Antibody Fv designs against the phage gp6-like head-tail connector protein

Target, phage gp6-like head-tail connector protein: MVVTLNEMKNYLRVDYDEDDALIESIIGASERLCMDVVRMDSLEEFSAVENAKISVLYAAAYLYEHREEADHRALTLTLRALLFGARKEAF

Starting Fv, numbered sequentially along each chain: VH: QVQLVQSGAEVKKPGASVKVSCKASGYTFTDYLINWVRQATGQGLEWMGWMDPEDGGTGYAQKFQGRVTMTRNTSISTAYMELSSLRSEDTAVYYCARPGPDKQYSLFYRMGVWGQGTTVTVSS VL: QSVLTQPPSVSAAPGQKVTISCSGSSSIPEYASFYWYQQLPGTAPKLLIYSDSNRPSGIPDRFSGSKSGTSATLGITGLQTGDEADYYCGTLNIRGTVSVVFGGGTKLTVL

Modelled complex:
Amino acid sequence: MVVTLNEMKNYLRVDYDEDDALIESIIGASERLCMDVVRMDSLEEFSAVENAKISVLYAAAYLYEHREEADHRALTLTLRALLFGARKEAF
Amino acid sequence: QVQLVQSGAEVKKPGASVKVSCKASGYTFTDYLINWVRQATGQGLEWMGWMDPEDGGTGYAQKFQGRVTMTRNTSISTAYMELSSLRSEDTAVYYCARPGPDKQYSLFYRMGVWGQGTTVTVSS
Amino acid sequence: QSVLTQPPSVSAAPGQKVTISCSGSSSIPEYASFYWYQQLPGTAPKLLIYSDSNRPSGIPDRFSGSKSGTSATLGITGLQTGDEADYYCGTLNIRGTVSVVFGGGTKLTVL
Repeated sequence: MVVTLNEMKNYLRVDYDEDDALIESIIGASERLCMDVVRMDSLEEFSAVENAKISVLYAAAYLYEHREEADHRALTLTLRALLFGARKEAF
Repeated sequence: QVQLVQSGAEVKKPGASVKVSCKASGYTFTDYLINWVRQATGQGLEWMGWMDPEDGGTGYAQKFQGRVTMTRNTSISTAYMELSSLRSEDTAVYYCARPGPDKQYSLFYRMGVWGQGTTVTVSS
Repeated sequence: QSVLTQPPSVSAAPGQKVTISCSGSSSIPEYASFYWYQQLPGTAPKLLIYSDSNRPSGIPDRFSGSKSGTSATLGITGLQTGDEADYYCGTLNIRGTVSVVFGGGTKLTVL
């Protein structure tokens, strides 16, 4: 796991437990999205990427705040910028 | 040699627009994001946004959202920054910058290669 | 602009050591990396330190960087008159929209 539930709750400034399952789901979705951006299949490989944690925090916070109205194109473009140097080249 | 060469100085009146160009050479233009950063006389650096030359995607600093447009022409390896509704506070040197020094250090905000700067003066 | 706070100036004699601080506000994520830029008079900025403590090729090892929490420090030893410049720290802010933030800059005078 790149970001733990407790790390994410601290980042979001959430001090109650009612959203724990939702936040865990959003962390997982955010990790998958970031891995797709860098074209990696392994969470272990992704966890070593510079900005991996920052990118998951950003994506998860964005989705937590905007989940029904999220602009996934804008989110993906921002993640591409954050993770640009880690992207595996396509041939 | 990797190089970013910018267009020349501009003098504008309030309310006008300015478009600064940044020509890249010595590398594959579409492999690196382009940042734009400005610096008013005697002041610090202020980041304006990034532009991905591959598909034209951008992310702008909130302060400039709605006034700035960053574009490119990949056939001539040139990035552009256009700032509209100019005010005297927009008087500054405008820089383009690319991540560097090489691809393994190319996170967008790790600006290792800079253009020479373009002075824009906004006066009545 | 108070997100990154730097002293406005520092000075020391040739051959001596100086440090330049960069204090981040609570809006800076604990995991953000810090970068340092040198700007010689009349020139564009030059990347000096990236990812807290790393030097690009061509930067001598008398330049060093470190990070503690949301604060960073640039160290310069063996000061030379050619080091007289403005020094900027920078980092990434991801709260809200993603942005690059710079400190206000520190003018180094070599006496």

All structures and changes in binding described here are computed, not measured.

1. With VH L33->V and VH K103->M, the Fv is predicted to associate less readily than the starting design. The shorter valine gives up packing against target A81 and F84 and only grazes G85, while methionine cannot keep the salt bridge to target E89. New salt bridges from VH E54 to target R80 and R87 apparently do not compensate.

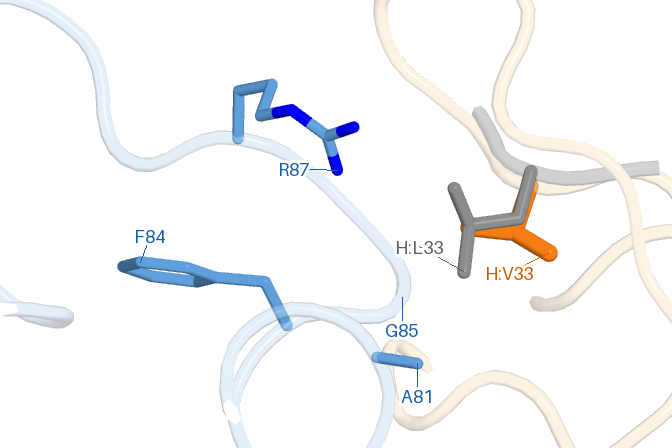
VH L33->V beside target A81, F84 and G85, with the old side chain gray, the new one orange and the target residues blue. Each close-up shows one of several predicted models, with close polar atoms joined by dashes; only those that persist from model to model count as bonds in the text.

2. Versus the starting design, the VH L33->D, VH Y109->S variant is predicted to be a much weaker binder. No reliable pose emerges, so its contacts are unknown. Placing a charge where leucine met nonpolar target A81 and F84 is plausibly costly, but the tyrosine that hydrogen-bonded to target N51 is also gone.

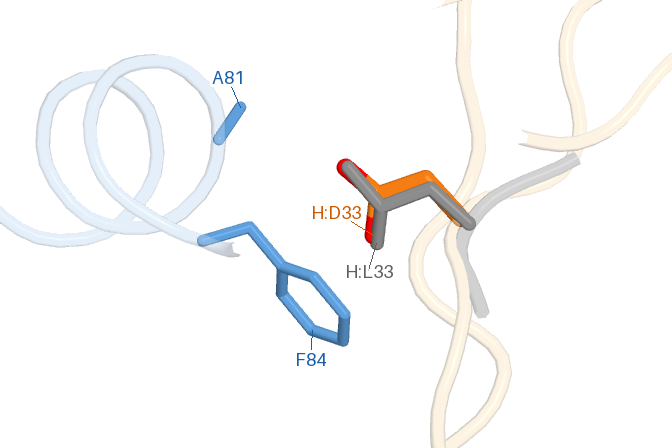
VH L33->D, laid onto the earlier pose, with target A81 and F84.

3. VL S33->N with VL R95->L weakens predicted affinity. Either residue at VL 33 only brushes target E50. Leucine loses the arginine's packing against target Y11 and its hydrogen bond to that residue's backbone, though the cost cannot be assigned to one mutation.

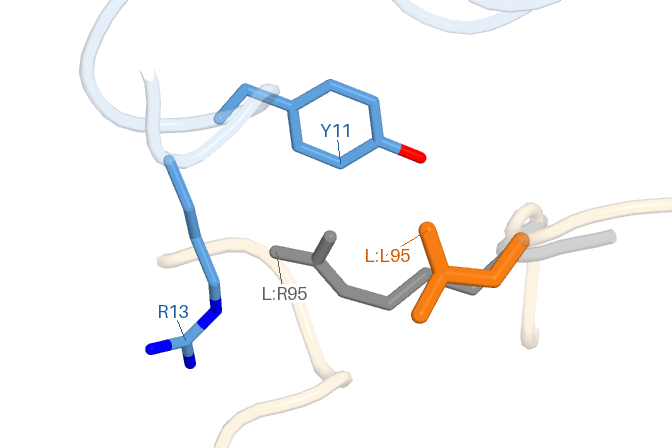
VL R95->L with target Y11 and R13.

4. The VH L107->G, VL Y31->D variant is expected to associate more readily, and becomes the best design so far. Glycine trades packing against target E50 and L83 for a backbone hydrogen bond with L82. Aspartate forms a salt bridge to target K53, despite sitting near E7, to which the tyrosine hydrogen-bonded. The pose shifts: VH L33 leaves target F84, and VH residues 31 to 33 engage target G85 to R87, largely backbone to backbone. Removing bulk may allow this fit.

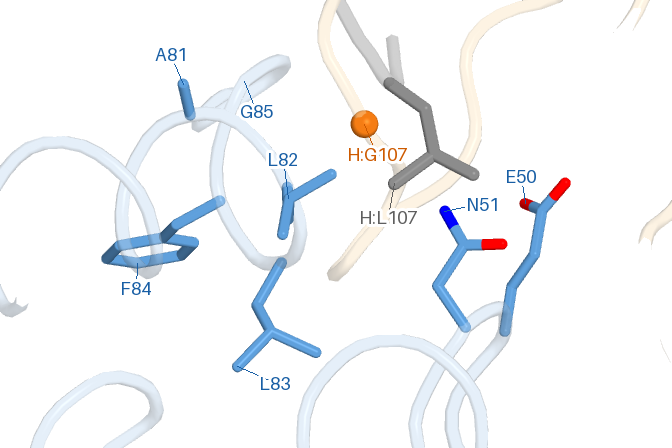
VH L107->G with target E50, L82 and L83.

5. Versus design 4, the VH D31->Y, VH G100->S variant is modelled as the stronger binder, and both mutations are kept. Tyrosine retains the backbone hydrogen bond with target R87, VH S100 makes no lasting contact, and VH S106 gains a hydrogen bond to target E50. Removing a negative charge near target E89 may help, but the contacts do not settle the cause.

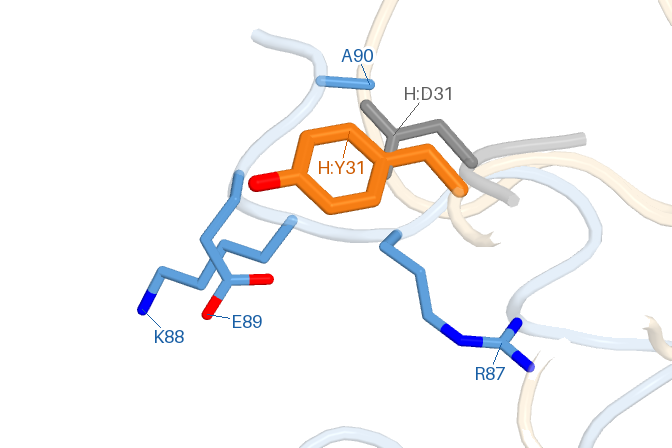
VH D31->Y with target R87, K88, E89 and A90.

6. VH Y32->V with VH Y109->N improves predicted affinity, and both are carried forward. Valine still rests against target A86, now joined by VH P99. Asparagine keeps the hydrogen bond to target N51 without the ring's packing. VH S106 loses hydrogen bonds to target E50 and L83, so the gain is not clearly explained, although neither ring seems necessary.

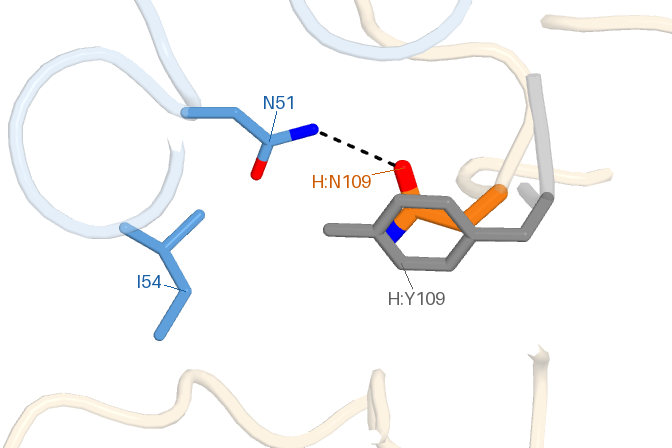
VH Y109->N with target N51 and I54.

7. With VH F108->W and VL G96->E, the Fv is predicted to associate far less readily than design 6, the best design so far. Phenylalanine lay against target A81 and L82, with a backbone hydrogen bond to A81. Tryptophan merely skims target F84, suggesting it is too large for the site. The glutamate finds no stable partner, and VH packing contacts with target A86 and K88 are lost.

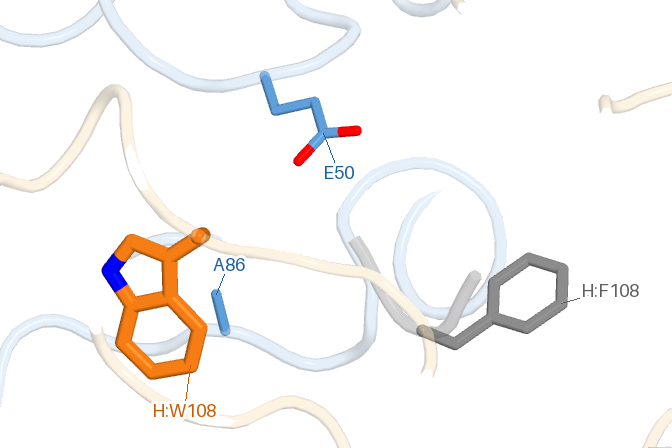
VH F108->W, with the old binder laid onto the new pose, near target E50 and A86.

8. Versus design 6, the VH Y31->V, VL P29->Y variant is predicted to bind about equally well, and is not kept. Valine loses the packing along target R87 to A90 but holds the backbone hydrogen bond with R87. The new VL tyrosine touches target Y11 and L57 instead of Y11 and I54. Either the lost packing matters little or the changes offset each other.

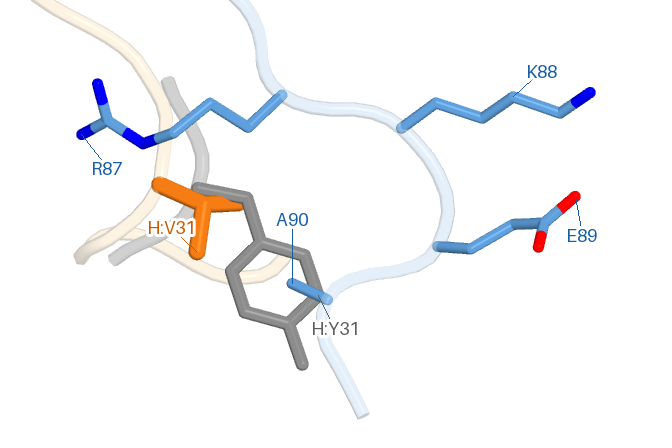
VH Y31->V with target R87 to A90.

9. VH Y31->L with VL R95->N leaves computed affinity about as it is, so design 6 stays. Leucine reproduces the tyrosine's contacts along target R87 to A90. Asparagine loses nearly all contact with target Y11, but also removes a positive charge near target R13. The arginine thus appears replaceable, at least in this pairing.

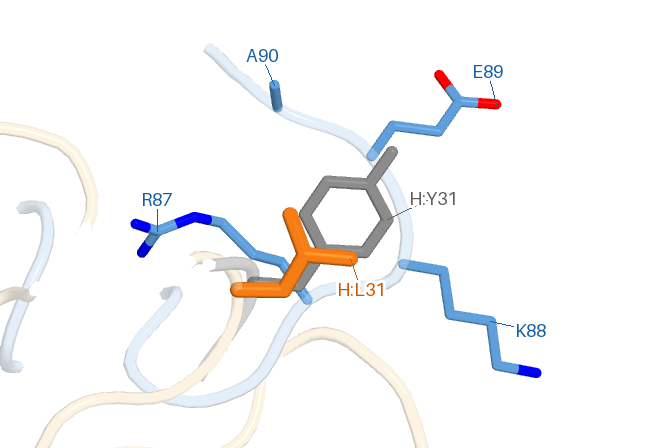
VH Y31->L with target R87 to A90.

10. The VH Y31->D, VH F108->I variant is expected to associate less readily than the best design so far. Aspartate keeps only the backbone bond with target R87, and isoleucine holds target A81 but loses L82. Valine at VH 31 shed the same packing without a net penalty, which points to the aspartate's charge or the missing phenyl ring.

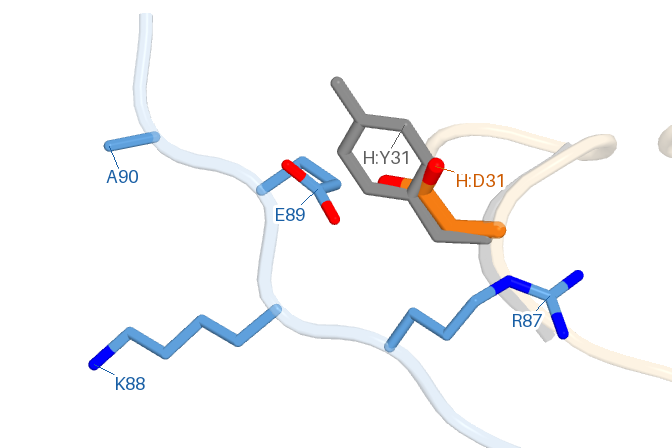
VH Y31->D with target R87 to A90.

11. Versus design 6, the VH V32->K, VH D52->E variant is modelled as the weaker binder. Lysine still contacts target A86, but glutamate loses the aspartate's salt bridges to target R80 and R87. Since the charge at VH 52 is unchanged, side-chain length probably matters there.

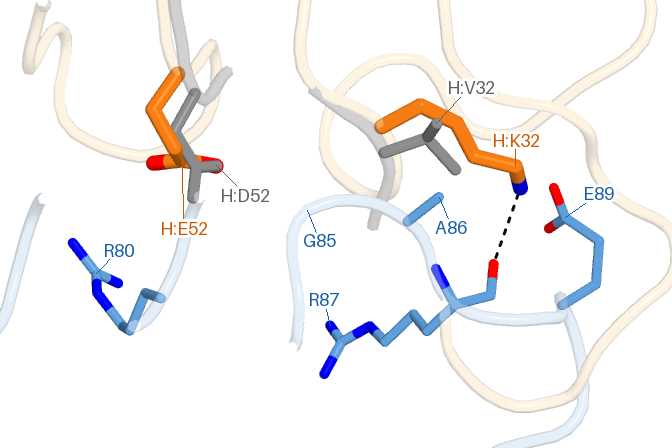
VH V32->K and VH D52->E with target R80, A86 and R87.

12. VL I94->Y with VL R95->L greatly weakens predicted affinity relative to design 6. Tyrosine keeps target Y11 and I54, adds a backbone hydrogen bond to Y11, and exchanges Y58 for L57. Leucine again scarcely reaches target Y11. The ring may fit this nonpolar patch less well than isoleucine, but the contacts do not explain so large a drop.

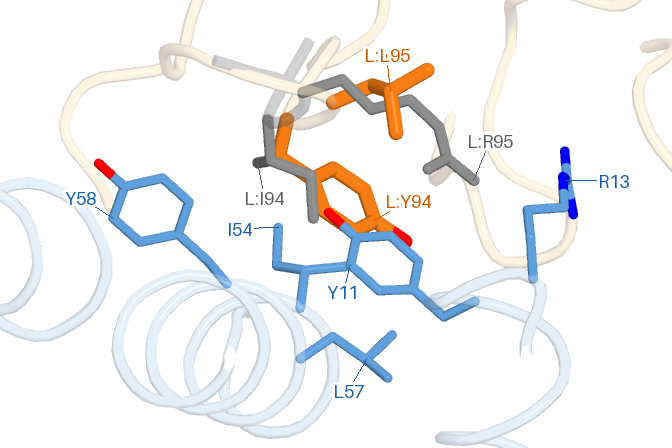
VL I94->Y and VL R95->L with target Y11, I54, L57 and Y58.

13. With VH D52->W and VH E54->T, the Fv is predicted to associate far less readily than the best design so far. Both acids go, along with their salt bridges to the target R80 and R87 pair. In a shifted pose, tryptophan lies against target L77, R80, A81 and F84, threonine has no lasting contact, and VH T30 and Y31 release target R87. The added nonpolar contact seems a poor substitute for the charged network.

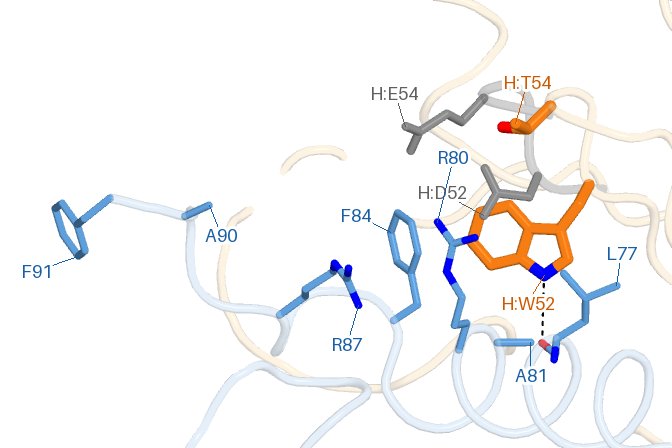
VH D52->W and VH E54->T with target L77, R80, F84 and R87.

14. Versus design 6, the VH E54->L, VH P99->Y variant is expected to be a much weaker binder. Leucine touches target R87 but cannot form the salt bridge, and contacts with target A90 and F91 vanish. Tyrosine meets target A86 as proline did, yet may crowd its neighbours: VH V32 loses target A86 and VH F108 loses target L82. Regained hydrogen bonds from VH S106 and G107 appear insufficient.

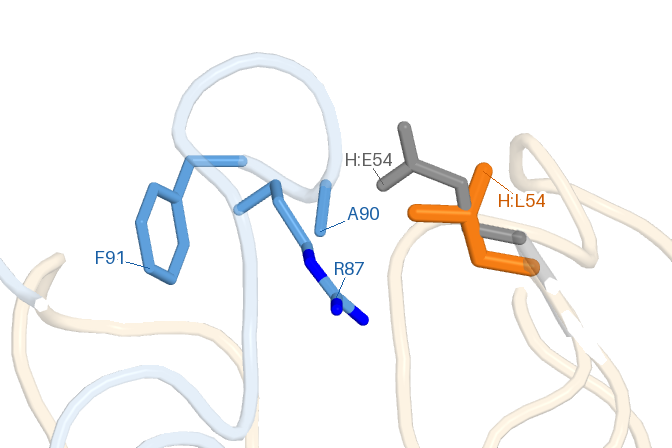
VH E54->L with target R87, A90 and F91.

15. VH L33->N with VL R95->S sharply weakens computed affinity relative to design 6. Asparagine loses the packing against target A81 and G85 and the backbone bond with G85, while serine lets go of target Y11. As design 9 tolerates losing the arginine, the leucine is the likelier cause, though it is never changed alone.

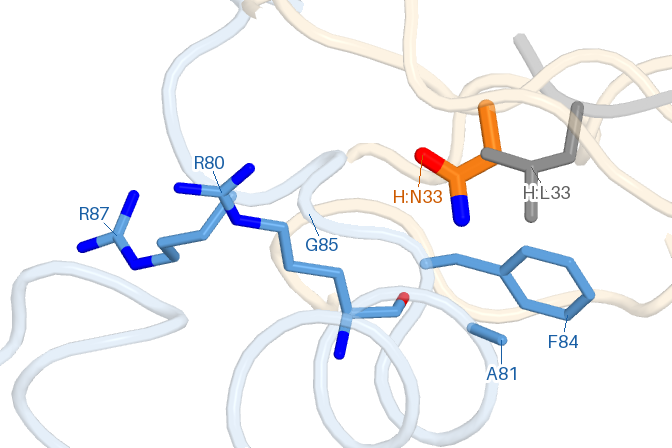
VH L33->N with target A81, F84 and G85.

The best design overall is design 6, which has a confidently modelled interface and is predicted to bind far better than the start. It carries VH D31->Y, Y32->V, G100->S, L107->G and Y109->N, plus VL Y31->D.

Final Fv: VH: QVQLVQSGAEVKKPGASVKVSCKASGYTFTYVLINWVRQATGQGLEWMGWMDPEDGGTGYAQKFQGRVTMTRNTSISTAYMELSSLRSEDTAVYYCARPSPDKQYSGFNRMGVWGQGTTVTVSS VL: QSVLTQPPSVSAAPGQKVTISCSGSSSIPEDASFYWYQQLPGTAPKLLIYSDSNRPSGIPDRFSGSKSGTSATLGITGLQTGDEADYYCGTLNIRGTVSVVFGGGTKLTVL

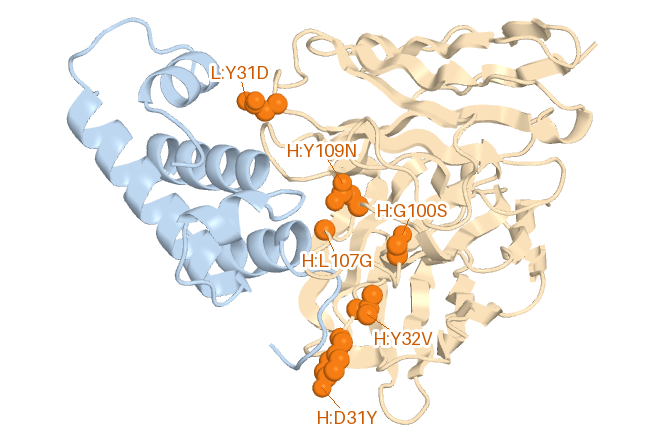
The whole final complex, with the target pale blue, the binder pale orange and side chains that differ from the start as orange spheres.

The predictions favor acids facing the target's basic residues: a short aspartate at VH 52, with VH E54 and D55, around target R80 and R87, and VL D31 at target K53. Along the target helix from L77 to L82 they favor well-fitted nonpolar side chains, notably VH L33 and F108, supported by VH W50 and VL L92 and V98. VL I94 covers the patch at target Y11, I54 and Y58.

The target's tail from G85 onward is held largely through backbone hydrogen bonds, with an uncharged residue at VH 31 and a compact valine at VH 32. Glycine at VH 107 and a small hydrogen-bonding residue at VH 109 suit the same pose. Because mutations come in pairs, these individual preferences are inferences. The predictions argue against shortening VH L33 or making it polar, lengthening VH D52, removing the acids at VH 52 and 54, resizing VH F108, and putting bulky aromatic rings at VH 99 or VL 94.